# Shaping a minibinder against UPF0102 protein DCW38_05820

Our target is DCW38_05820, a bacterial protein of the UPF0102 family.

Here is the target sequence: MSTKTIGDKGENDASLFLKKRGFFVLERNFRAGRGGEIDIVCRKEETIVFVEVKLRKSFTKGNPRESVTSFKIKRMIFAAKCYLNIHREFSDMNYRFDFIGISYDKDTPKIDYIENIIESSEF

And here is our 73-residue starting binder: MSRRERLKRIFDELFLAFLDFLMGREHGHPFHFHFDSDEEIERYMDLMFRAKRAFKRGDDEAFERYLRELLAN

The site combines a target helix, bearing F71, K74, R75, I77, F78, K81, C82, N85 and I86, with the stretch from F30 to G35 and the chain's C-terminal end. The binder lays two helices against this mix of hydrophobic and charged residues.

Every structure and binding outcome here comes from computation rather than experiment. In each round, a script makes substitutions in the best design so far, which we call the reference.

## Round 1: L16→P

The L16→P variant looks, in prediction, like a worse binder than the reference. L16, in the binder's first helix, only grazes target N85, and proline makes no lasting contact. With so little contact to lose, the likely cost is proline's tendency to disrupt a helix. We keep leucine.

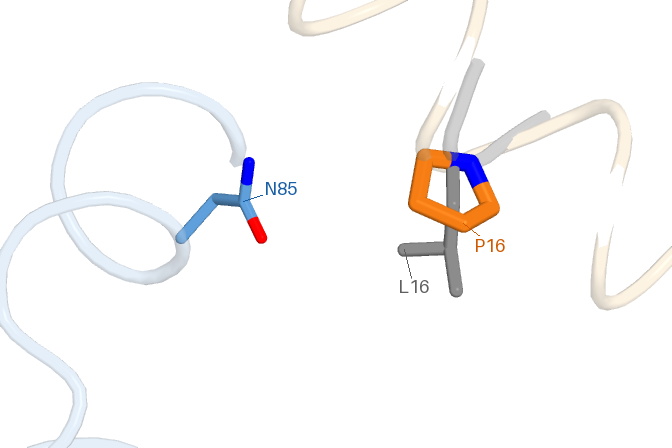
L16→P beside target N85, with the old side chain gray, the new one orange and target residues blue. Dashes in these pictures mark polar contacts in a single prediction; the discussion ignores those that don't recur across predictions.

## Round 2: F15→L, E42→D and K52→E

The variant with F15→L, E42→D and K52→E is predicted to bind better, and becomes the reference. In the binder's second helix, K52 holds a positive charge near target K81, and glutamate turns that repulsion into a salt bridge. D42 keeps glutamate's bridge to target R75 and its contact with F71. In the first helix, L15 merely brushes target F78, where phenylalanine rests against both F78 and K81. The charge reversal is an attractive explanation, but we cannot separate the three.

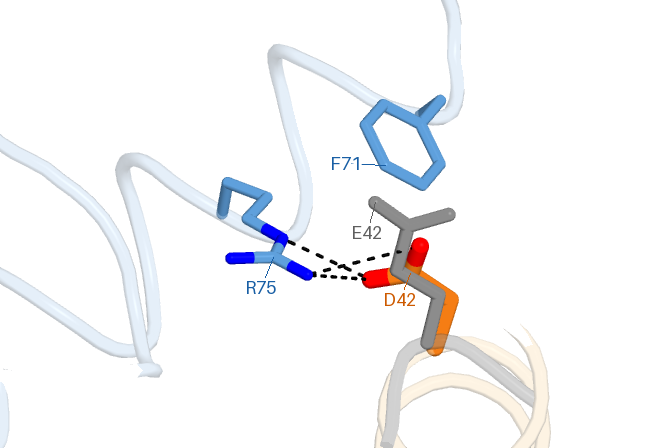
E42→D with target F71 and R75.

## Round 3: L19→F

With L19→F included, the binder is expected to fall far short of the reference. This first-helix leucine sits against target K81 and C82. Phenylalanine also reaches F78 and N85, but binder L22 loses target C82, and binder M23 loses target F30 and I86. The larger ring probably unseats its neighbours, and leucine stays.

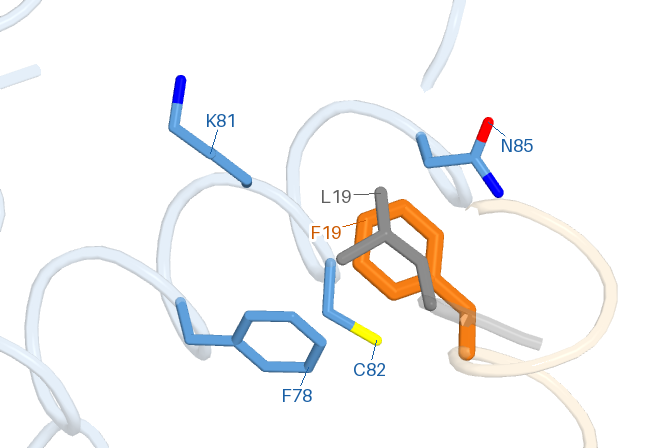
L19→F among target F78, K81, C82 and N85.

## Round 4: D46→W

Introduced into the second helix, D46→W lowers the predicted affinity and is dropped. Aspartate forms a salt bridge with target K74. Tryptophan still touches that lysine but cannot pair with its charge, and binder F49 loses contact with it. Lost charge, added bulk or both may be responsible.

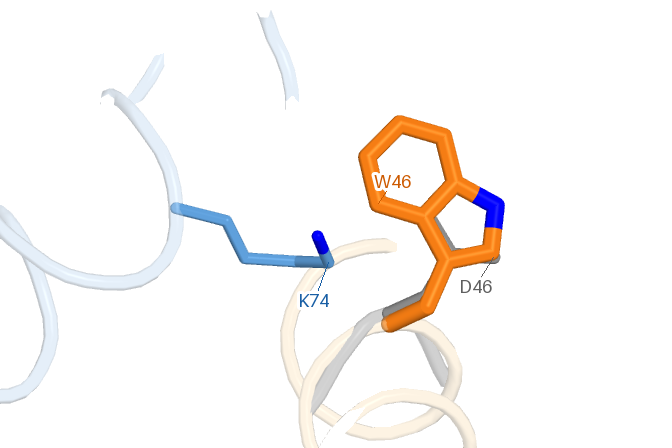
D46→W beside target K74.

## Round 5: D42→F

For D42→F, the computed verdict is strongly destabilizing for binding. Phenylalanine lies against target F71 and R75, giving up aspartate's salt bridge to the arginine. A rigid ring may fit poorly here, with no new charge partner for R75, though the contacts alone hardly explain so large a drop. Aspartate remains.

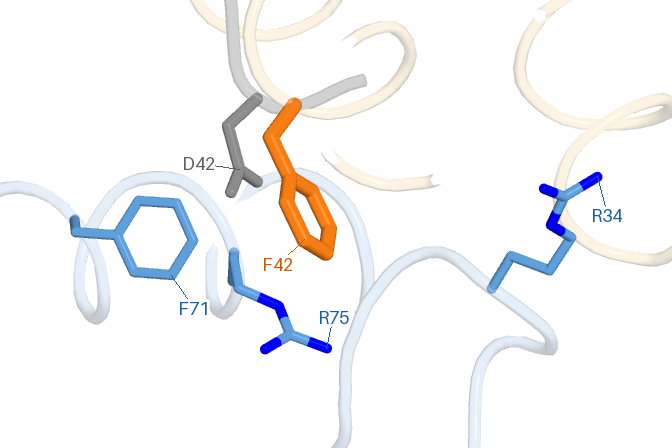
D42→F with target R34, F71 and R75.

## Round 6: F49→L

The F49→L variant looks like a better binder in the model, and is our new reference. From the second helix, phenylalanine touches target K74, I77 and E122, whereas leucine settles against I77 and F78. Meanwhile, binder L19 gains target F78, binder L22 gains target R34, and binder D42 adds a backbone hydrogen bond to target K74. The smaller side chain seems to let both helices seat more snugly.

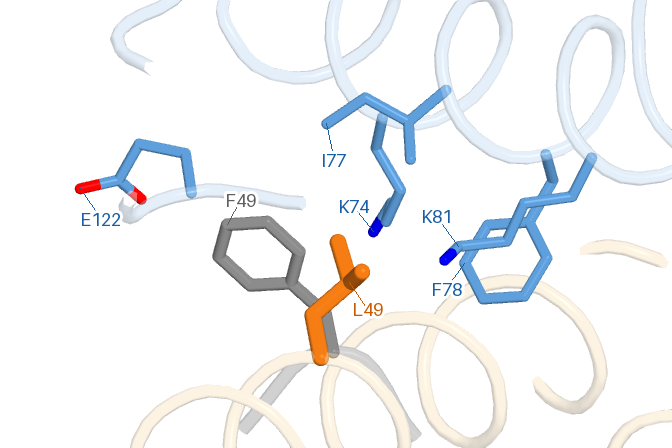
F49→L among target K74, I77, F78, K81 and E122.

## Round 7: D42→L

The D42→L variant is predicted to bind about as well as the reference, which stands. Leucine keeps target F71 but loses the bridge to R75 and the hydrogen bond to K74. Binder D38 now pairs with target R75, which may compensate. So position 42 can do without its charge, suggesting that phenylalanine's trouble involves its shape or the lack of this compensation.

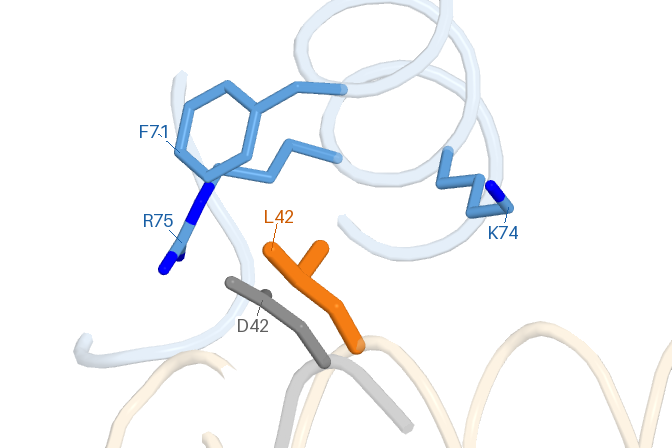
D42→L with target F71, K74 and R75.

## Round 8: D46→Q, L49→M and E52→Y

Carrying D46→Q, L49→M and E52→Y, the binder is expected to underperform the reference badly. The original residues graze target K74, nestle against I77 and F78, and bridge to K81, respectively. The variant cannot be placed reliably on the target, so we have no new contacts to read. Tyrosine cannot supply that salt bridge, but any of the three could contribute, and none is kept.

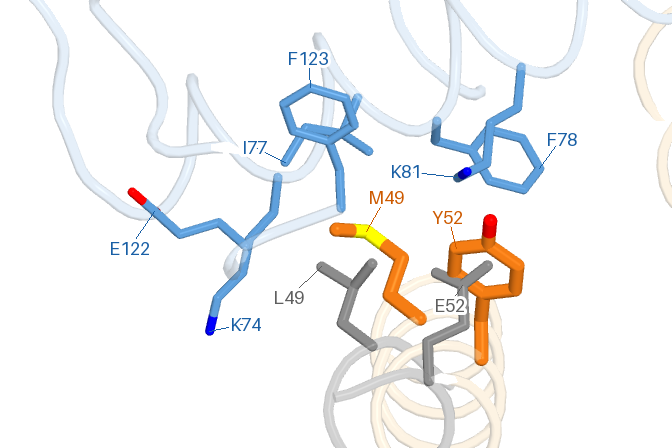
L49→M and E52→Y with target K74, I77, F78, K81, E122 and F123.

## Round 9: L19→F

Introduced again, now alongside L49, L19→F sharply reduces the predicted affinity. Both side chains touch target F78, K81, C82 and N85. With phenylalanine, however, binder L22 loses target F78 and C82, and binder D20 loses its hydrogen bond to target N85. In two backgrounds, then, the ring appears to crowd out neighbouring contacts. We retain leucine.

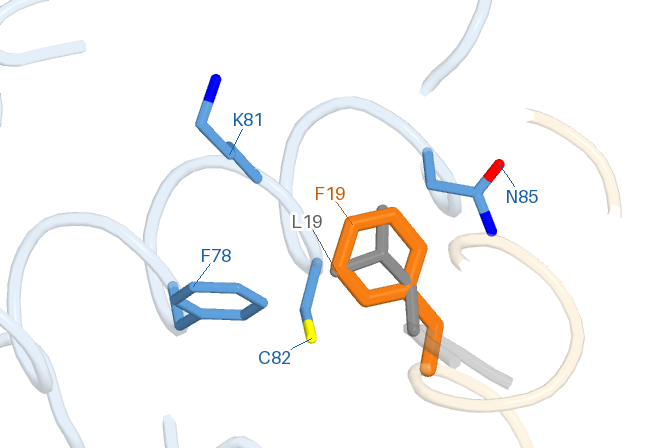
L19→F against target F78, K81, C82 and N85.

## Round 10: L19→V, R25→K and K56→R

Taken together, L19→V, R25→K and K56→R are computed to destabilize binding, so we leave them behind. The shorter valine no longer reaches target F78, and lysine in the binder's loop loses a faint touch on target I86. R56 adds a hydrogen bond to the backbone of target S121 and leans on F123. Lost packing at position 19 may outweigh those gains, though this round does not isolate it.

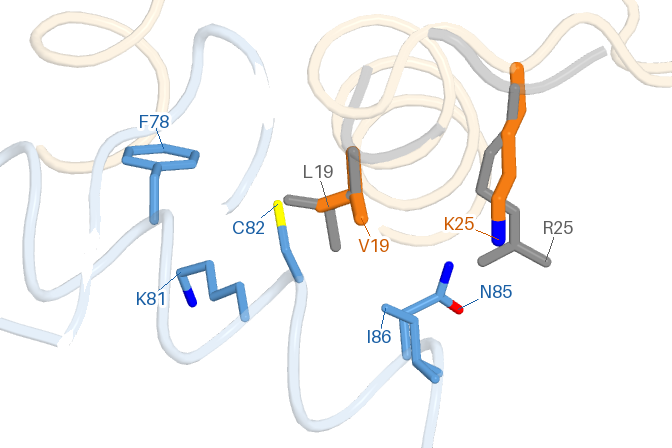
L19→V and R25→K with target F78, K81, C82, N85 and I86.

## Round 11: R53→Q

As modelled, the R53→Q variant looks neither better nor worse than the reference. Arginine, in the second helix, forms a salt bridge with target E122. Glutamine stays against that residue and hydrogen-bonds to its backbone instead. A neutral polar contact apparently serves about as well here, and the reference is unchanged.

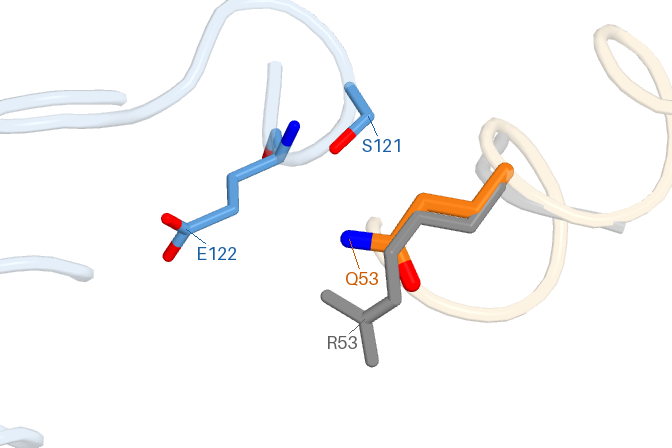
R53→Q beside target S121 and E122.

## Round 12: D38→E

The D38→E variant is predicted to bind about equally well. At this second-helix position, either acid forms a salt bridge with target R34, whose long, flexible side chain can presumably accommodate the extra methylene. We continue with aspartate.

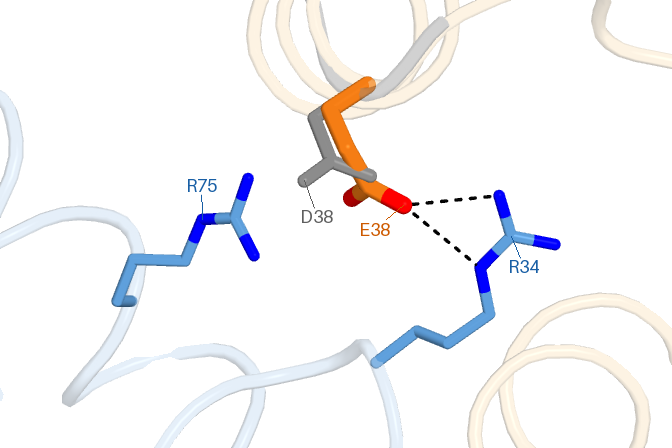
D38→E with target R34 and R75.

## Round 13: L19→I, I41→L and L49→I

With L19→I, I41→L and L49→I, the binder is expected to trail the reference by a wide margin. I19 loses target F78, L41 keeps target R34, and I49 trades target I77 for K74. The hydrogen bonds from binder D20 and D42 also disappear. These swaps preserve size, so branching probably matters, although we cannot say which position matters most. All are discarded.

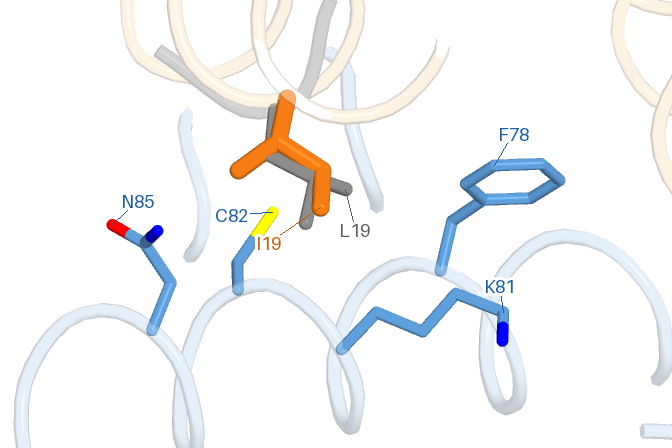
L19→I among target F78, K81, C82 and N85.

## Round 14: L16→D

Introduced into the first helix, L16→D leaves the predicted affinity about the same and is not adopted. Aspartate, like leucine, skims target N85, and it also brushes R88. Binder D20 loses its hydrogen bond to target N85, while binder M23 gains contact there. Tolerance of such different chemistry supports the idea that proline's problem lies in the backbone.

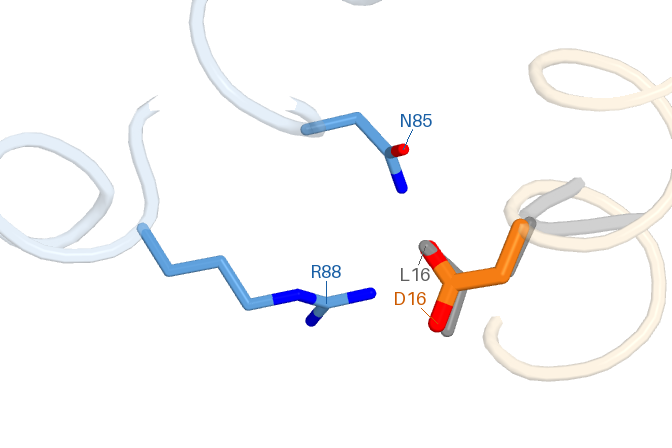
L16→D near target N85 and R88.

## Round 15: L22→E, D42→E and D46→Y

For L22→E, D42→E and D46→Y, the computed verdict is severely destabilizing for binding, and the reference holds. No trustworthy arrangement of the complex emerges. In the reference, binder L22 tucks against target R34, G35, F78 and C82, while D42 bridges to target R75 and D46 grazes target K74. Burying a charge in place of L22 is a plausible cause, but the other substitutions may share the blame.

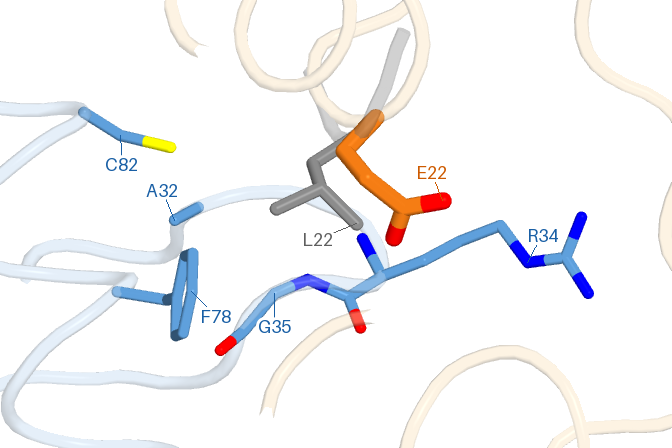
L22→E laid onto the earlier design's pose, with target A32, R34, G35, F78 and C82.

## Round 16: S37→Q

In prediction, the S37→Q variant looks much like the reference. From the binder's loop, serine and glutamine alike make only glancing contact with target R34, so there is probably little to gain or lose. Serine stays.

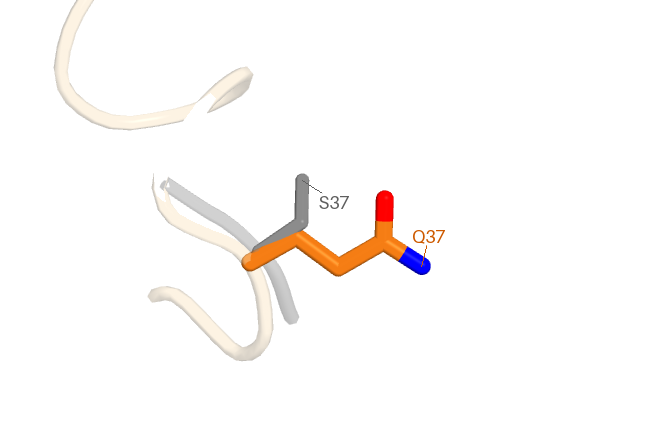
S37→Q, with no target residue close enough to be drawn.

## Round 17: R25→K

On its own, R25→K is predicted to bind about as well as the reference, which we keep. Arginine's faint contact with target I86 disappears at no evident cost. This suggests that the decline in round 10 involves L19→V or K56→R.

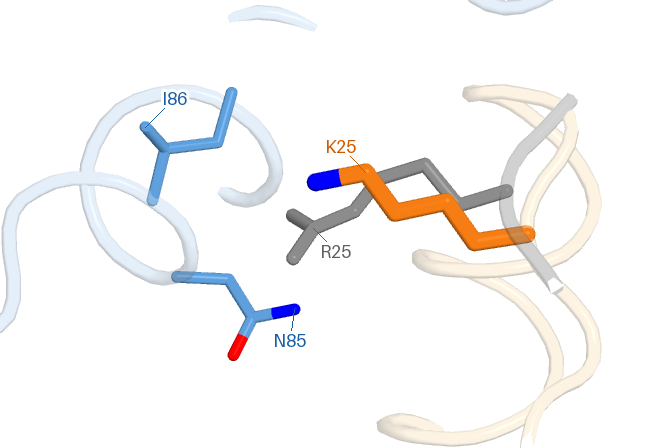
R25→K near target N85 and I86.

## What this target wants from a binder

The best design is the reference from round 6, carrying F15→L, E42→D, F49→L and K52→E. It is predicted to bind far better than the start, with a confidently modelled interface.

Here is its sequence: MSRRERLKRIFDELLLAFLDFLMGREHGHPFHFHFDSDEEIDRYMDLMLRAERAFKRGDDEAFERYLRELLAN

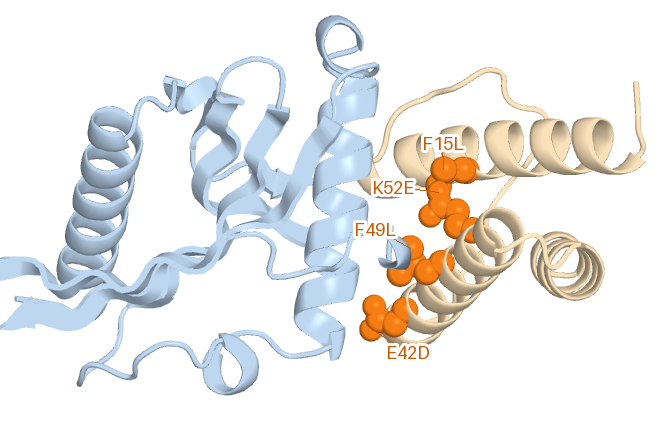
The whole final complex, with the target pale blue, the binder pale orange and the side chains that differ from the start as orange spheres.

The predictions favor a closely fitted hydrophobic centre. Binder F18, L19, L22, M45, M48 and L49 gather around target F78, while binder M23 covers target F30, A32, C82 and I86. Target R34 is held by binder I41 and by a backbone hydrogen bond with L22. Leucine is preferred over phenylalanine at both 19 and 49, though several other central positions remain untested.

Around that centre, the predictions favor acids facing the target's positive charges: binder D38 with target R34, D42 with R75, and E52 with K81. Position 38 accepts either acid, and 42 also tolerates leucine. Polar side chains complete the rim, with binder D20 reaching target N85, and binder R53 and K56 reaching the target's C-terminal end. Binder positions 16, 25, 37 and 53 each allow some variation.

The predictions argue against proline at 16 and against the aromatic rings tried at 19, 42 and 46. More tentatively, because the evidence comes from combined substitutions, they discourage a charge at 22, β-branched residues at 19 and 49, and removing the acid at 52. On this surface, a side chain that touches more of the target can still be predicted to bind worse, so we always check what happens to its neighbours.